# A nanobody at the tryptophan-rich face of a B30.2/SPRY domain

A tryptophan on one strand of the target lies where all three binding loops of the starting nanobody meet. Around it are more aromatic rings, a glutamate and loops with exposed backbone. The target is an avian B30.2/SPRY domain-containing protein. All structures and binding effects described here are inferred by computation, not observed in experiments.

Target sequence: MLVSKMEGEEVESLDSEVEERSRRADVTLDPNTANPFLLLADDRRDVRRGDVWASLPDGPERFGTEPCVLAERGFSSGQHYWEVDVADGGDWWAVGVAQHSVRRKGILNFAPQEGIWAVGQWFGQYYAFTCPDWTTLCLAQLPRAIRISLDFEGGQVAFADAESKAQIFAFCLASCPGEMLYPWLWVGKDSWLKLWRERGGQGQN

Starting nanobody: QLQLVESGGGLVQAGGSMRLSCAASRNIRRYEMGWHRQAPGKQRELVAKIFVKNTEYADSVKGRFTISRDNTKNTVYLQMNSLKVEDTAVYYCAAEGPYFNDAYWGQGTQVTVSS

Numbering is sequential along each chain and follows no antibody scheme. The central tryptophan is target Trp122. Substitutions are always in the binder, and each design is built on and compared with the reference, the best design so far.

## CDR1 and CDR3 around the tryptophans

The first design combines R30G and P98A. In CDR1, binder Arg30 forms a salt bridge with target Glu66, hydrogen-bonds to the backbone of target Leu108 and lies against target Trp122 and Trp134. In CDR3, binder Pro98 rests on target Trp92, Trp122 and Trp186. The pair is predicted to impair binding and is dropped. No reliable bound structure emerges. Losing the salt bridge is a plausible cause, but the two effects cannot be separated here.

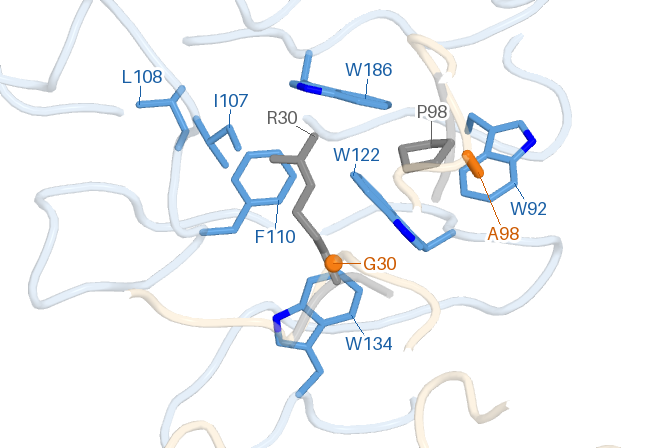
R30G and P98A near target Trp92, Leu108, Trp122 and Trp134, with old side chains in gray, new ones in orange and target residues in blue. Only one of the repeated predictions is pictured each time, with dashes for its possible hydrogen bonds; the description keeps to bonds found in a majority of the models.

R29L replaces a CDR1 arginine that hydrogen-bonds to the target backbone at Phe110, Thr130 and Pro132 and leans on target Trp134. The substitution is predicted to be neutral and is not adopted. Leucine gives up those bonds and sits against target Asp133 and Trp134. Exposed hydrogen bonds compete with water, so their net worth may be small enough for nonpolar contact to replace.

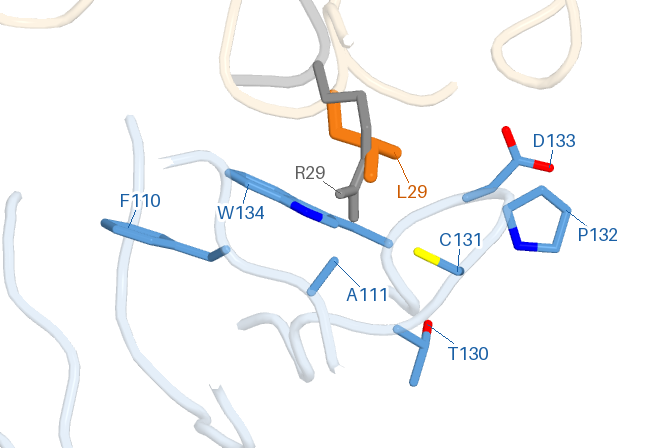
R29L beside target Phe110, Thr130, Pro132, Asp133 and Trp134.

Next, R30L and P98A exchange the binder's partner for target Glu66 and its proline on the tryptophans. This design is predicted to bind worse, and the reference stands. Its placement on the target is uncertain. Leucine offers hydrocarbon but neither charge nor a side-chain hydrogen bond, which may be the problem, although the alanine again clouds the comparison.

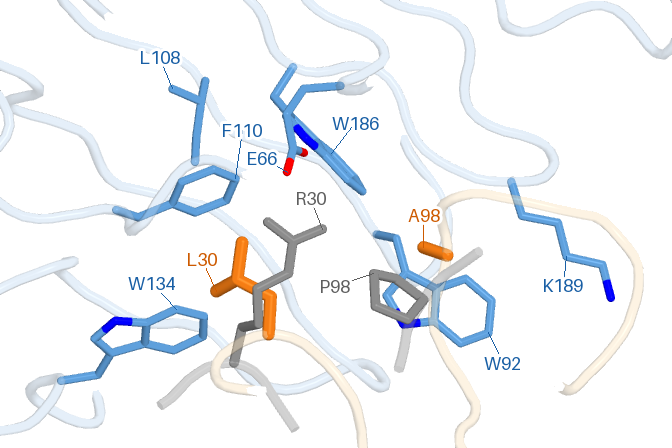
R30L and P98A with target Glu66, Trp92, Leu108, Trp134 and Trp186.

## CDR2 and the aromatic patch

F51N puts a small amide in place of a ring that nestles among target Trp122, Phe123, Tyr127 and Trp134. Computed binding goes down, so phenylalanine stays. The variant yields no dependable complex, but asparagine probably covers these rings poorly and is costly to remove from water.

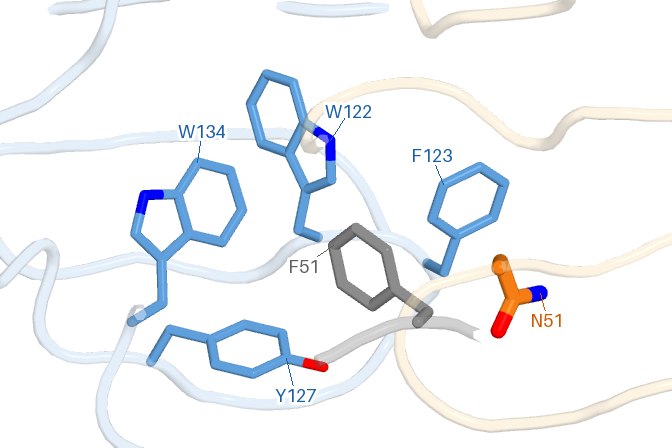
F51N among target Trp122, Phe123, Tyr127 and Trp134.

## Around target Glu66

R30K and Y99F alter both binder partners of target Glu66: the salt-bridging arginine, and a CDR3 tyrosine that donates a hydrogen bond while touching target Pro67 and Trp186. Together they are predicted to improve binding, and this design becomes the reference. Binder Lys30 keeps the arginine's interactions and also reaches target Phe110. Binder Phe99 stays on target Pro67 but loses the tyrosine's other contacts. Lysine may fit more snugly, or the hydroxyl may have been costly to bury; neither substitution can claim the gain alone.

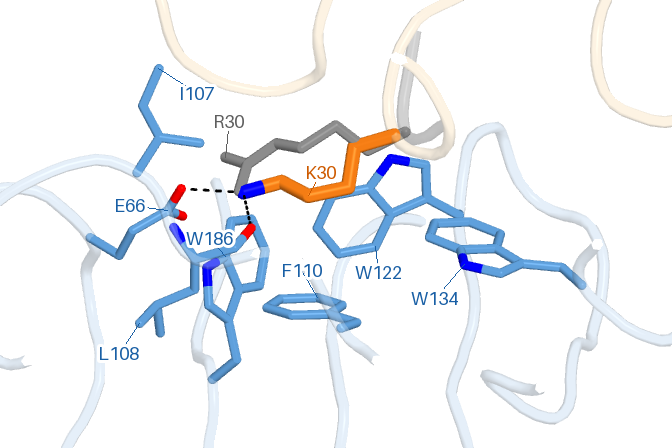
R30K with target Glu66, Leu108, Phe110, Trp122 and Trp134.

K30L with P98A removes that lysine from target Glu66 and Leu108 and trims the proline lying on the target tryptophans. The combination is predicted to be strongly deleterious and is set aside. With no trustworthy bound geometry, the missing charge is only a suspect.

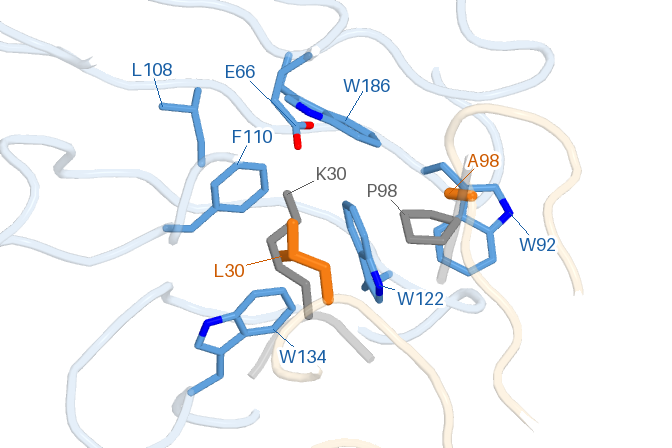
K30L and P98A near target Glu66, Trp92, Trp122 and Trp186.

K30L alone replaces the same salt-bridging lysine while leaving binder Pro98 in place. Computed binding falls sharply, and lysine is retained. Again the nanobody cannot be placed reliably, but now position 30 alone accounts for the loss. The likely lesson is that, despite its aromatic walls, this pocket needs a positive group to satisfy the target's glutamate and backbone.

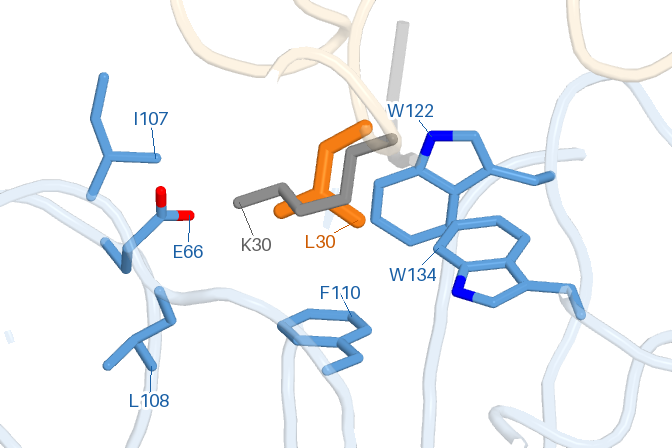
K30L beside target Glu66, Leu108, Phe110 and Trp122.

K30Y and P98A put a ring where lysine meets target Glu66, Phe110, Trp122 and Trp134, and alanine where proline meets target Trp92. This design is predicted to bind much worse and is discarded. No convincing complex is available to inspect. Tyrosine can stack and donate a hydrogen bond, but it is bulky and uncharged, so it probably cannot stand in for lysine.

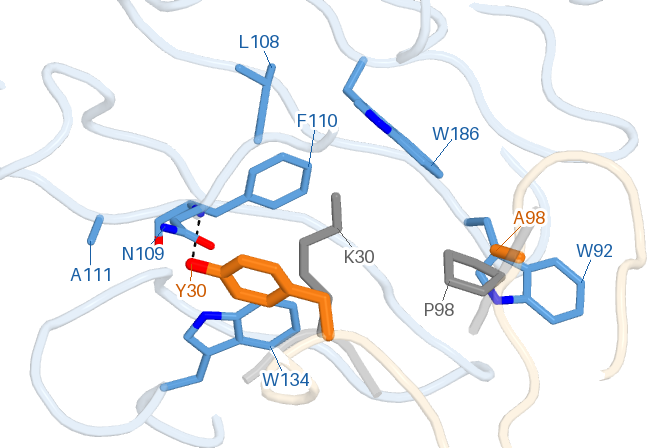
K30Y and P98A with target Trp92, Leu108, Phe110 and Trp134.

## CDR3 between target Pro67 and Trp92

Y31F and P98V change a CDR1 tyrosine that only grazes target Ile107 and the proline on target Trp92, Trp122 and Trp186. Predicted binding is essentially unchanged, as is the reference. Binder Phe31 settles against target Ile107, while binder Val98 keeps only target Trp92. Elsewhere, binder Arg29 gains a hydrogen bond to target Asn109, and binder Val52 leaves target Trp134. These gains and losses may cancel.

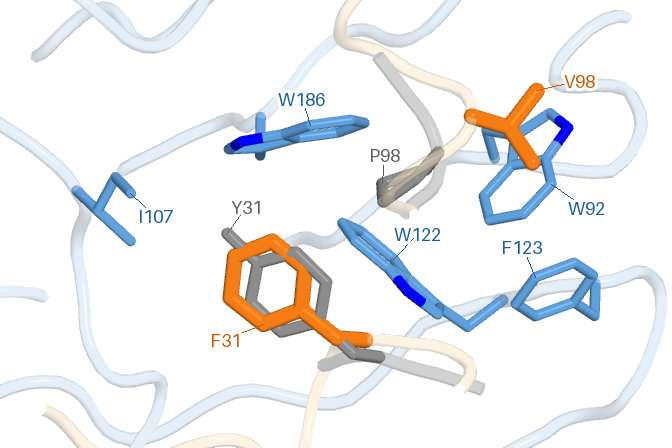
P98V and Y31F near target Trp92, Ile107, Trp122 and Trp186.

K53G and F99L replace a CDR2 lysine with no lasting target contact and the ring on target Pro67. The pair is predicted to be neutral and is not carried forward. Binder Leu99 touches target Pro67 and Trp186, suggesting that a nonaromatic hydrophobic group can serve here. Binder Arg29 again bonds to target Asn109, while binder Lys30 loses touch with target Phe110.

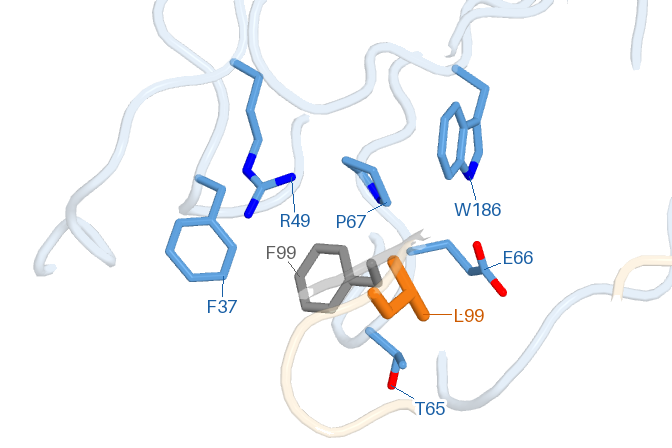
F99L beside target Thr65, Glu66, Pro67 and Trp186.

K30G and F99R remove the lysine paired with target Glu66 and introduce a positive charge where phenylalanine meets target Pro67. They are expected to hurt binding, and neither is kept. The bound arrangement is unresolved. A cation at position 99 apparently does not make up for the one lost at position 30.

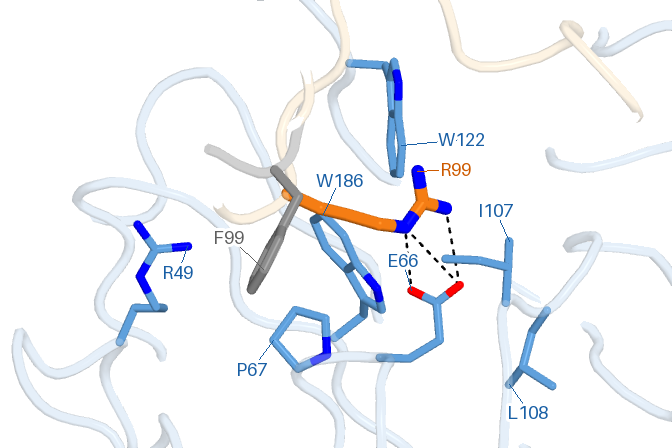
F99R with target Arg49, Glu66, Pro67 and Trp186.

## The CDR1 rim and the length of CDR3

R29W and F99Y replace the arginine bonded to the target backbone and restore the hydroxyl to the ring on target Pro67. Computed binding declines, so the reference holds. Binder Tyr99 regains its bond to target Glu66 and packs more widely, but binder Trp29 touches only target Asn109. Binder Asn27, Asn71 and Thr72 lose their respective contacts with target Asn109, Asp133 and Pro132. The large indole may push this rim apart, though the tyrosine could also contribute.

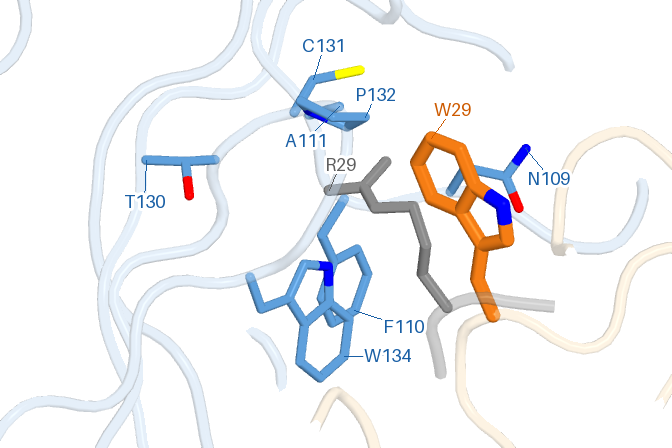
R29W near target Asn109, Phe110, Pro132 and Trp134.

P98A and A103W alter the proline on target Trp92, Trp122 and Trp186 and a CDR3 alanine with no persistent target partner. The design is predicted to bind worse and is left behind. Binder Ala98 keeps the proline's contacts, binder Trp103 makes no steady ones, and binder Phe99 adds target Trp186. The contacts do not explain this result.

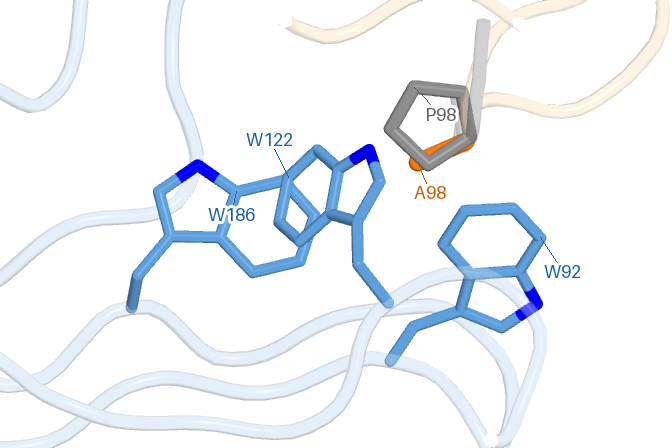
P98A against target Trp92, Trp122 and Trp186.

R29I and G97D exchange the arginine that bonds to the backbone of target Phe110, Thr130 and Pro132, and a CDR3 glycine without stable target contact. They are predicted to be strongly beneficial, and both enter the reference. Binder Ile29 lies against target Asn109, Asp133 and Trp134, whereas binder Asp97 merely brushes target Trp122.

The surrounding contacts shift as well. Binder Asn71 gains a hydrogen bond to the backbone of target Pro132, and binder Pro98 and Phe99 reach target Phe123 and Trp92, respectively. Binder Lys30 loses target Phe110 and its own backbone bond to target Trp122, and binder Glu32 leaves target Phe123. Isoleucine may let the rim close in, or aspartate may steady CDR3 by replacing a flexible glycine. Neither is tested alone, and the neutral prediction for R29L cautions against crediting hydrophobicity by itself.

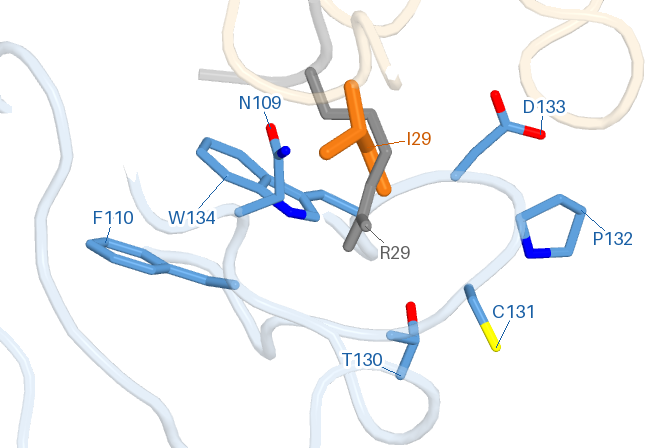
R29I with target Asn109, Pro132, Asp133 and Trp134.

P98A now comes alone, replacing a proline that touches target Trp92, Trp122 and Phe123. It is expected to help binding and joins the reference. Binder Ala98 retains only target Phe123. Binder Phe100 gains contact with target Ile107, while binder Phe99 loses its packing and backbone hydrogen bond with target Lys189. Removing the proline ring may let the neighboring phenylalanines settle differently. The earlier predicted losses involving P98A may therefore stem from its companion substitutions, although its effect could also depend on binder Ile29 and Asp97.

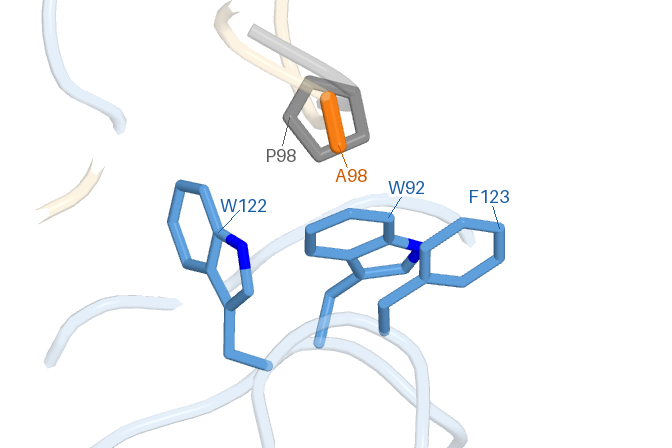
P98A beside target Trp92, Trp122 and Phe123.

D102P changes a CDR3 aspartate that has no regular contact with the target. It is predicted to impair binding severely and is rejected. No reliable complex results, and lost direct contacts cannot explain the drop. Proline restricts the backbone and lacks an amide hydrogen, so it may distort the loop that presents binder Phe99 and Phe100.

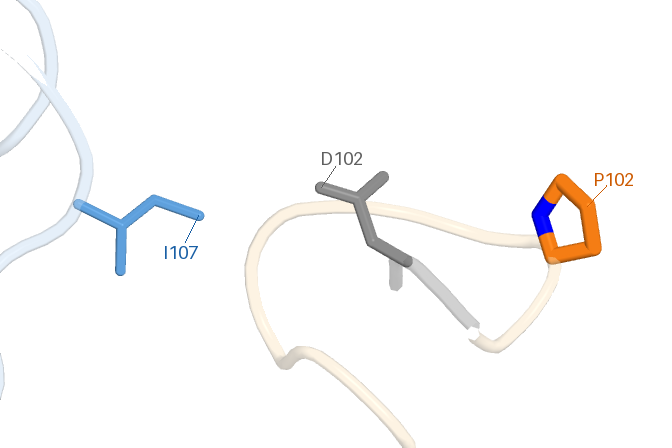
D102P laid onto the reference's bound position, with target Ile107 shown.

## The whole interface

The best design carries R29I, R30K, G97D, P98A and Y99F. It is predicted to bind far better than the starting nanobody, and its interface is modelled with confidence.

Best design: QLQLVESGGGLVQAGGSMRLSCAASRNIIKYEMGWHRQAPGKQRELVAKIFVKNTEYADSVKGRFTISRDNTKNTVYLQMNSLKVEDTAVYYCAAEDAFFNDAYWGQGTQVTVSS

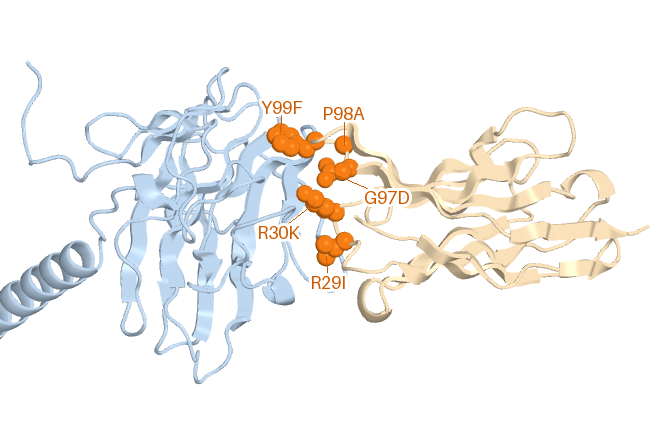
The whole complex, with the target in pale blue, the binder in pale orange and side chains that differ from the start as orange spheres.

The predictions favor a long, positive side chain at binder position 30, lysine in the best design, that reaches past the target's tryptophans to its Glu66 and Leu108 backbone. They also favor phenylalanine at binder position 51, against target Trp122, Tyr127 and Trp134. Single substitutions support both anchors.

Around these, the favored binder has a moderately sized aliphatic residue at position 29 together with aspartate at 97, and, in that setting, alanine at 98. Hydrophobic side chains at 99 and 100 cover target Pro67, Trp92, Trp186 and Ile107, while binder Asn71 hydrogen-bonds to the rim from the framework. The predictions argue against an uncharged residue at 30, a small polar one at 51 and proline at 102. Tryptophan at 29 or 103 is also suspect, though each appears only alongside another substitution.